# Mutations in a nanobody designed against a LAGLIDADG homing endonuclease

Target, a LAGLIDADG homing endonuclease domain-containing protein from the Patescibacteria group: MVSADYIVGLTDGEGCFYVNLRPDATPRSKQSAVETHFYLKLRDDHLDLLKEVKEAFGCGAIYYQKERRQNHSPCYRFGINSQKDVQEVLIPFFEEHPLRGPKQVSFLLFKQIAKMVFTKEHLTSEGLEKIRRLKLTMNHRARPVREIRSPGGNVTKP

Starting binder, a 124-residue nanobody: QVQLQESGGGLVQAGGSLKLSCTASGLTSELGIMGWFRQIARKKREFVASIMIRIELRNYLDSVKGRFIISRDDAKNTLYLQMNSLKPEDTAVYYCAAGPRPRRFKDASEYDYWGQGTQVTVSS

Predicted starting complex, target first:
Amino acid sequence: MVSADYIVGLTDGEGCFYVNLRPDATPRSKQSAVETHFYLKLRDDHLDLLKEVKEAFGCGAIYYQKERRQNHSPCYRFGINSQKDVQEVLIPFFEEHPLRGPKQVSFLLFKQIAKMVFTKEHLTSEGLEKIRRLKLTMNHRARPVREIRSPGGNVTKP
Amino acid sequence: QVQLQESGGGLVQAGGSLKLSCTASGLTSELGIMGWFRQIARKKREFVASIMIRIELRNYLDSVKGRFIISRDDAKNTLYLQMNSLKPEDTAVYYCAAGPRPRRFKDASEYDYWGQGTQVTVSS
Repeated sequence: MVSADYIVGLTDGEGCFYVNLRPDATPRSKQSAVETHFYLKLRDDHLDLLKEVKEAFGCGAIYYQKERRQNHSPCYRFGINSQKDVQEVLIPFFEEHPLRGPKQVSFLLFKQIAKMVFTKEHLTSEGLEKIRRLKLTMNHRARPVREIRSPGGNVTKP
Repeated sequence: QVQLQESGGGLVQAGGSLKLSCTASGLTSELGIMGWFRQIARKKREFVASIMIRIELRNYLDSVKGRFIISRDDAKNTLYLQMNSLKPEDTAVYYCAAGPRPRRFKDASEYDYWGQGTQVTVSS
């Protein structure tokens, strides 16, 4: 059975904190315009490992993801997708067991967005625009090449 | 089967501290969560704190957060609740609970095993 430290290490390597802004995200929308997800996507020979992760969290689901593109193998994806599970399990877990790699920054931005959704700040135009800016900073959906302001190879200001 | 035995309850003045213990025996390797609930007479058992054993995630009732500390000694199969800055409203029978599944940790029905309870009384 996987441990907390194992899950942290696996997430540092393979995890994804994902924020989805739907195209119809307006203050008038009755549906949530901001989705927060956590994914671990591994090749299909890792199904048993993902089952252990699901059992350890006690929540989430495993999806088969057939890839039609050449050079991509089919995968299984573990996901924590509900706002309740994100707020009550996922975020507290990584608060108590911090990531050790660059994804710690992604987690902190994800956490800030998730808090804004929980407090319903995303239902205002100002809140939604702030969430959009935070998502761009996370670099999971935007180009991963860091926005470079100087020629020295540093990615962004500290 | 799992058997739970609490100890450490008693009478204490407001502002004081107590440490509760709960020793688990039997098929403890299958437990996914342990926790503490409390009950004031004729009321439903109230969630106090839990630890999801495998991911080492601790959860607390908002009113005790910062005052109570749940911990577990894996080698002794013993759950602890350190209760600091106690208030008269903390007076209750405290129950140790354990179950196989860590989800819905606030829901007493998800816990299969229960101790007999230990009285904590906080005098004003």

The site lay on a largely helical surface of the target, where hydrophobic Ala56, Phe57, Val89, Pro92 and Phe93 were bordered by Glu55, Glu88, Glu96 and His97. The nanobody met it mainly through CDR2, with CDR3 reaching the target's Gly58. Residues are numbered sequentially along each chain, without an antibody scheme. All structures and all gains, losses and ties described here came from computation, not measurement.

## 1. Candidate I55Q

In CDR2, the binder's Ile55 packed against target Ala56, Phe57 and Phe93, and its backbone hydrogen-bonded to His97. The I55Q variant was predicted to bind less tightly than the starting design. It could not be placed reliably on the target, probably because a polar amide suits this hydrophobic patch poorly.

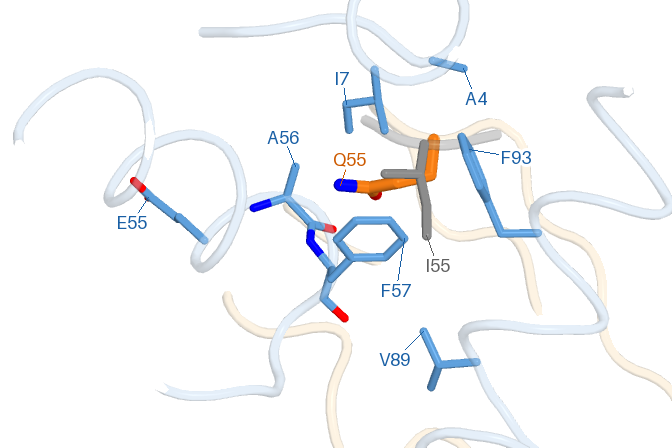
I55Q laid onto the earlier design's pose near target Ala56, Phe57 and Phe93, with the old side chain gray, the new one orange and target residues blue. In every panel, a dashed line is a polar contact in that particular model; the text follows the consensus of the predictions, so the two can differ.

## 2. Candidate E56Y

The binder's Glu56, also in CDR2, rested against target His97 and hydrogen-bonded to it through the backbone. Predicted affinity following E56Y turned out lower, and the binding geometry was uncertain. Tyrosine could in principle form the same backbone bond, so its bulk or the loss of negative charge was the likelier cause.

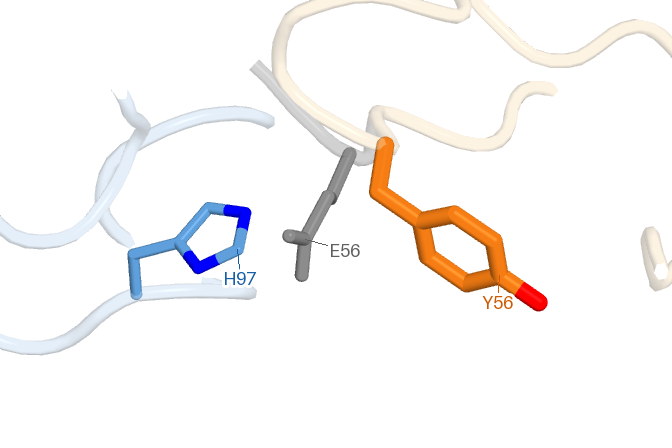
E56Y beside target His97.

## 3. Candidate T28I

Thr28, in the binder's CDR1, had no persistent contact with the target. When T28I was applied, modelled binding went up, and this became the best design so far. Ile28 made no lasting contact either, and the binder's Arg103 stopped packing against target Gly58. The contacts did not explain the gain.

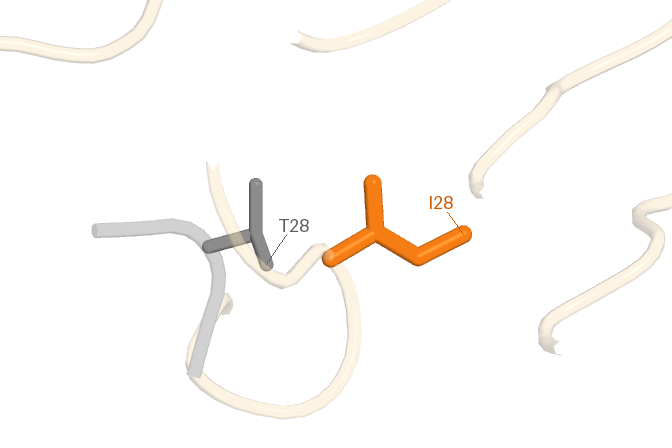
T28I, with the old binder laid onto the new pose and no target residue close enough to draw.

## 4. Candidate L57E

The binder's Leu57, in CDR2, lay against target Val89, Pro92 and Phe93. With L57E, computed affinity decreased sharply relative to the best design so far, and no dependable complex emerged. Glutamate probably failed to reproduce leucine's fit, while bringing a negative charge onto a nonpolar surface near target Glu96.

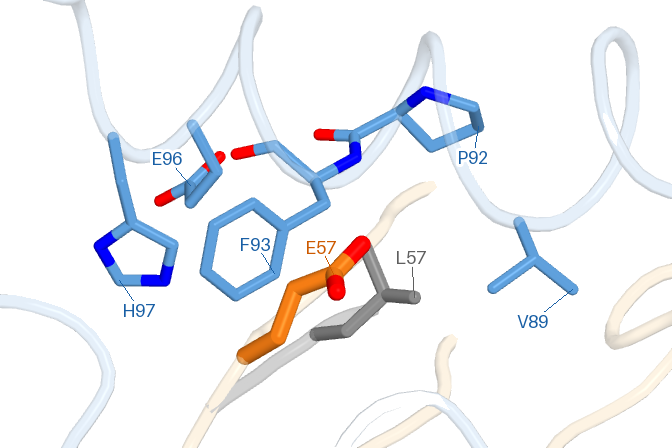
L57E with target Val89, Pro92, Phe93, Glu96 and His97.

## 5. Candidate R101Q/R103L

In the binder's CDR3, Arg101 grazed target Glu55, and Arg103 grazed Gly58. The R101Q/R103L variant was expected to bind far less tightly than the best design so far, and its position on the target was unresolved. Removing two positive charges near an acidic residue may have weakened attraction, but the pair did not reveal each mutation's share.

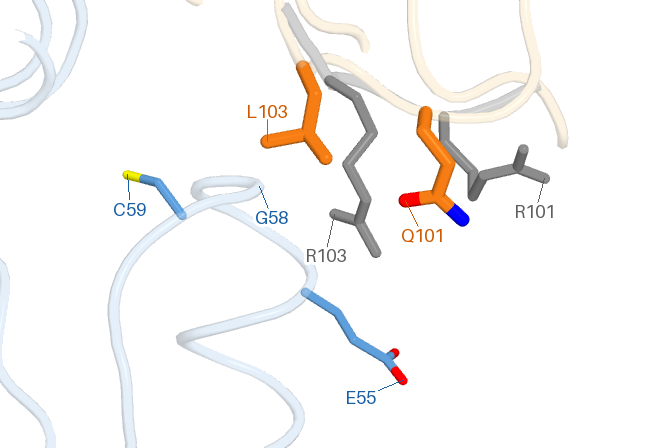
R101Q/R103L near target Glu55, Gly58 and Cys59.

## 6. Candidate R58A

The binder's Arg58, in CDR2, formed a salt bridge and a backbone hydrogen bond with target Glu96. Predicted affinity following R58A was essentially unchanged, and the mutation was not kept. Ala58 had no stable contact, while the binder's Met52 took over from Leu57 in packing against target Val89. The salt bridge therefore appeared dispensable, as solvent-exposed ion pairs often are.

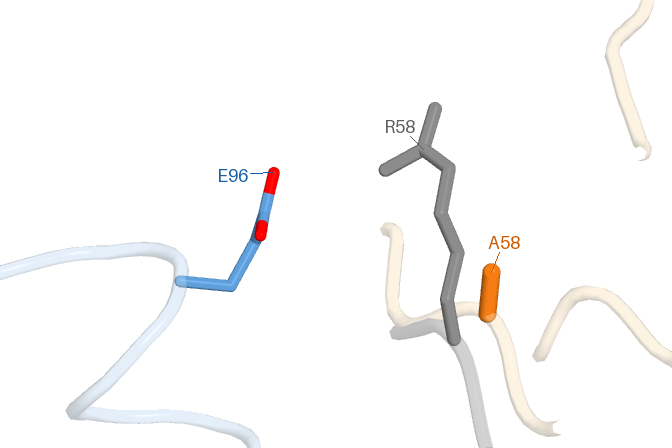
R58A beside target Glu96.

## 7. Candidate R54L/F105L

In the best design so far, the binder's Arg54 (CDR2) packed against target Met1, and Phe105 (CDR3) against Glu88. When R54L/F105L was applied, modelled binding fell steeply, with no trustworthy arrangement of the two chains. Leucine lacks both arginine's charged reach and phenylalanine's flat ring, and either loss could have mattered.

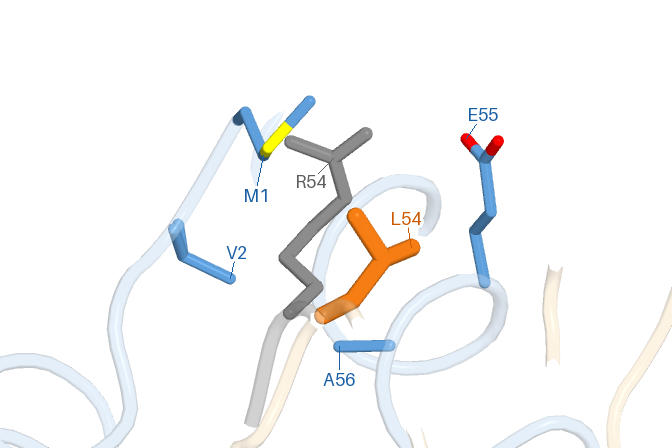
R54L with target Met1, Val2, Glu55 and Ala56.

## 8. Candidate R103S

This mutation changed only the binder's Arg103, which had marginal contact with target Gly58. With R103S, computed affinity decreased relative to the best design so far, and the complex was poorly defined. So faint a contact did not account for the decline; arginine may instead have supported the loop or attracted nearby target Glu55.

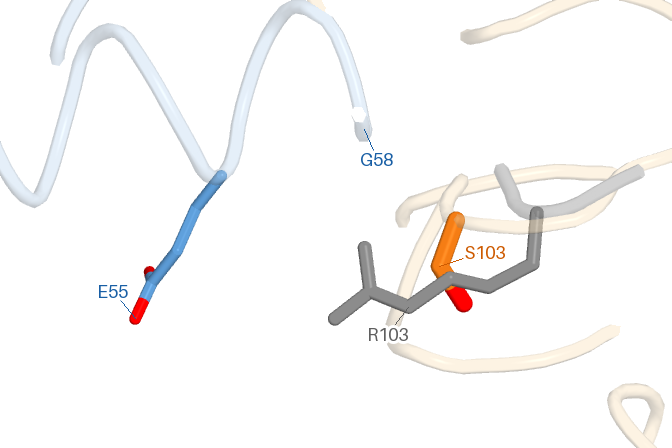
R103S near target Glu55 and Gly58.

## 9. Candidate R103T

The same binder arginine, at the edge of target Gly58, was replaced by threonine. The R103T variant was predicted to bind less tightly than the best design so far and gave no reliable binding mode. Every replacement tried here was shorter and uncharged, suggesting that arginine's length or charge mattered.

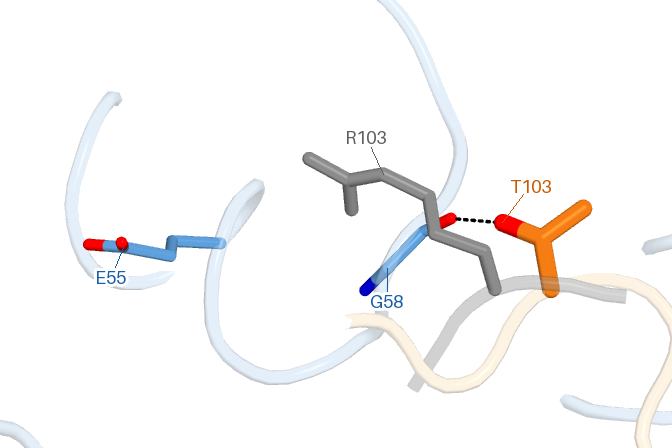
R103T near target Glu55 and Gly58.

## 10. Candidate F105E

The ring of the binder's Phe105 leaned on target Glu88. Predicted affinity following F105E turned out lower, and the nanobody's placement was uncertain. The mutation removed an aromatic packing surface and probably set two repelling carboxylates side by side. None of the mutations since T28I had been retained.

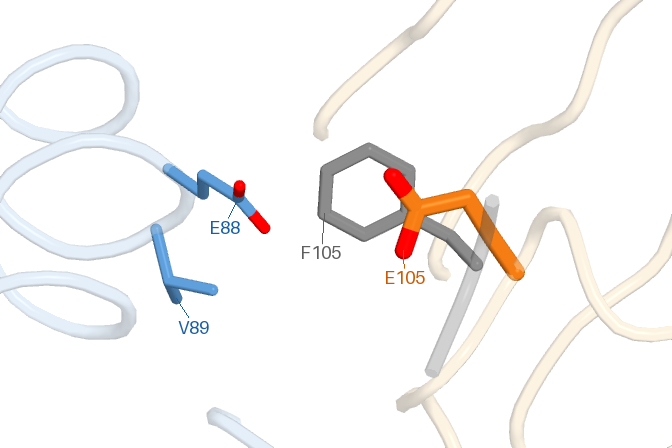
F105E beside target Glu88 and Val89.

## 11. Candidate I55L

The binder's Ile55 still contacted target Ala56, Phe57 and Phe93, with its backbone bonded to His97. When I55L was applied, modelled binding rose, and the mutation was carried forward alongside T28I. Leu55 preserved all those interactions, and the binder's Met52 gained packing against target Val89. Unlike glutamine, leucine kept the position hydrophobic, and its branch point, farther from the backbone than isoleucine's, may have let the loop settle more closely.

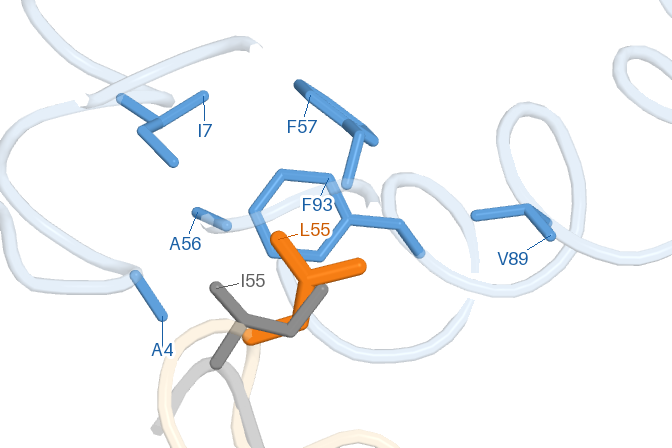
I55L among target Ala4, Ile7, Ala56, Phe57, Val89 and Phe93.

## 12. Candidate R58P/N59H

In CDR2, the binder's Arg58 was paired with target Glu96, while Asn59 only brushed Glu88. With R58P/N59H, computed affinity increased relative to the best design so far, and both mutations were kept. Pro58 and the binder's Leu57 now packed against target Glu96, and His59 hydrogen-bonded to the backbone of Glu88. Proline may have stiffened the loop while histidine supplied an anchor, although neither was tested alone. As with R58A, losing the salt bridge was tolerated.

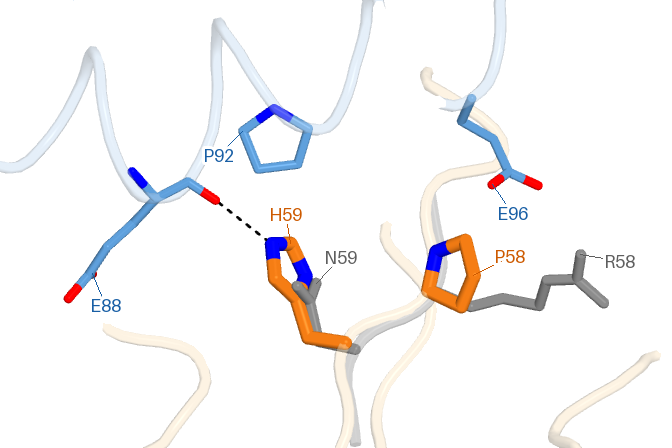
R58P/N59H with target Glu88, Pro92 and Glu96.

## 13. Candidate R104G

Arg104, in the binder's CDR3, made no consistent contact with the target. The R104G variant was expected to bind more tightly than the best design so far, and replaced it. Gly104 also stayed clear of the target, but the binder's Lys106 formed a salt bridge with target Glu88. In CDR2, Met52 gained packing against target Phe57, and Arg54 made a backbone-to-backbone hydrogen bond with target Ala4. Glycine's conformational freedom may have helped both loops seat themselves.

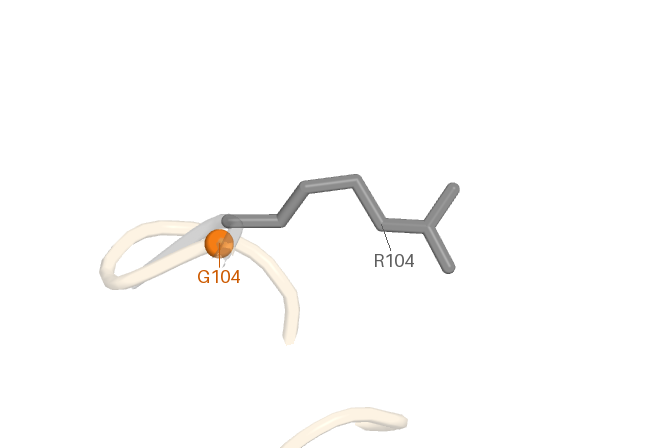
R104G, with no target residue close enough to draw.

## 14. Candidate L57I

The binder's Leu57 now packed against target Pro92, Phe93 and Glu96. Predicted affinity following L57I turned out much lower, and leucine was retained. Ile57 still reached Pro92 and Phe93 but not Glu96. The binder's Leu55 gained contact with target Ile7, but Met52 lost target Phe57, and both Arg54 and Glu56 lost their interactions with target Ala4. Branching next to the backbone probably displaced CDR2. Together with L57E, this suggested that the position needed leucine's shape as well as its hydrophobicity.

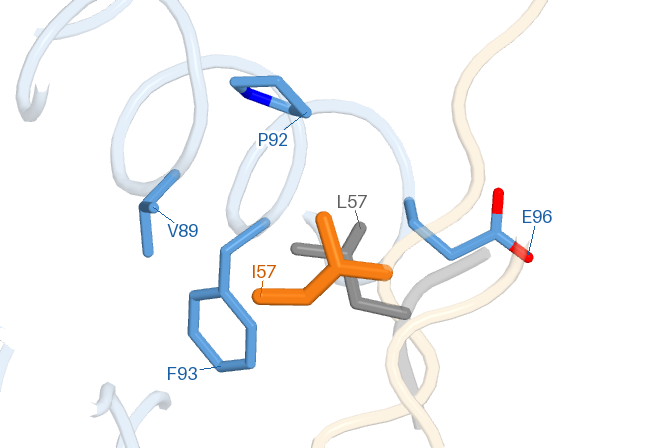
L57I with target Val89, Pro92, Phe93 and Glu96.

## 15. Candidate G99N

Gly99, in the binder's CDR3, had no sustained contact with the target. When G99N was applied, modelled binding stayed about level, and the mutation was not adopted. Asn99 remained away from the target, while the binder's Arg101 gained packing and a salt bridge with target Glu55. The added ion pair brought no evident benefit, perhaps because desolvation offset it.

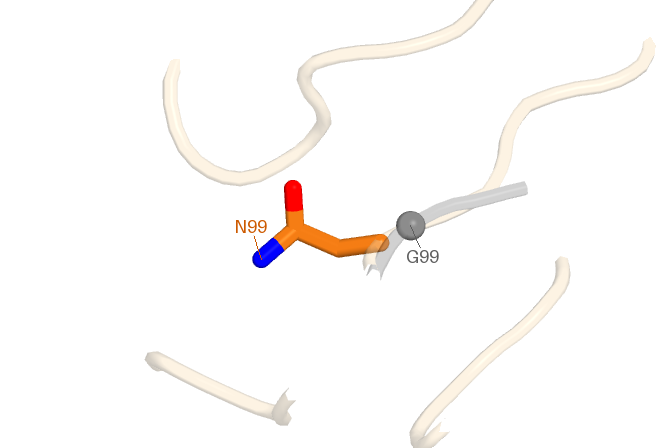
G99N, with no target residue near enough to be shown.

## The best design and what the predictions favored

The best design overall carried T28I/I55L/R58P/N59H/R104G. It was predicted to bind far more tightly than the starting nanobody, through a confidently modelled interface.

Final sequence: QVQLQESGGGLVQAGGSLKLSCTASGLISELGIMGWFRQIARKKREFVASIMIRLELPHYLDSVKGRFIISRDDAKNTLYLQMNSLKPEDTAVYYCAAGPRPRGFKDASEYDYWGQGTQVTVSS

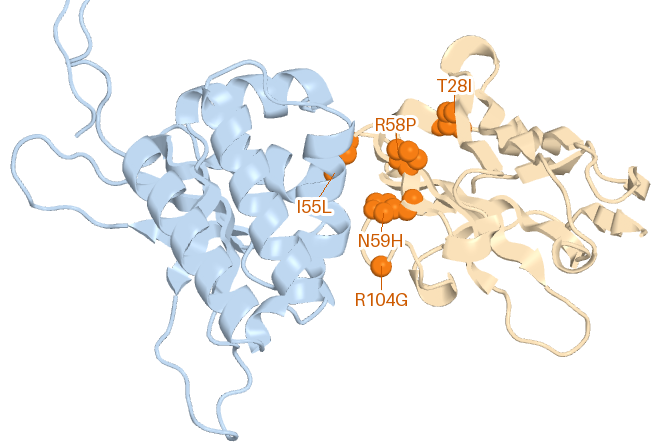
The whole final complex, with the target pale blue, the binder pale orange and side chains that differ from the start as orange spheres.

The predictions favored a closely fitted hydrophobic core on CDR2. Binder position 55 preferred leucine against target Ala56, Phe57 and Phe93, and position 57 preferred leucine against Pro92, Phe93 and Glu96, with Met52 alongside on target Phe57 and Val89. Around this core, the binder's Arg54 and Glu56 held backbone hydrogen bonds to target Ala4 and His97, respectively. Binder Pro58 and His59 were favored as a pair, beside target Glu96 and Glu88.

In CDR3, Pro102 rested on target Gly58, while aromatic Phe105 and basic Lys106 engaged Glu88. The predictions supported keeping the binder's Arg103 despite its faint contact, and favored glycine at 104 and, in CDR1, isoleucine at 28, both apparently acting indirectly.

They disfavored polar, charged or beta-branched replacements for the core leucines, tyrosine at binder position 56, an acid at 105, and the paired mutations R101Q/R103L and R54L/F105L. Individual salt bridges were a poor guide to predicted affinity, and the fit of CDR2 against the hydrophobic patch appeared to matter more.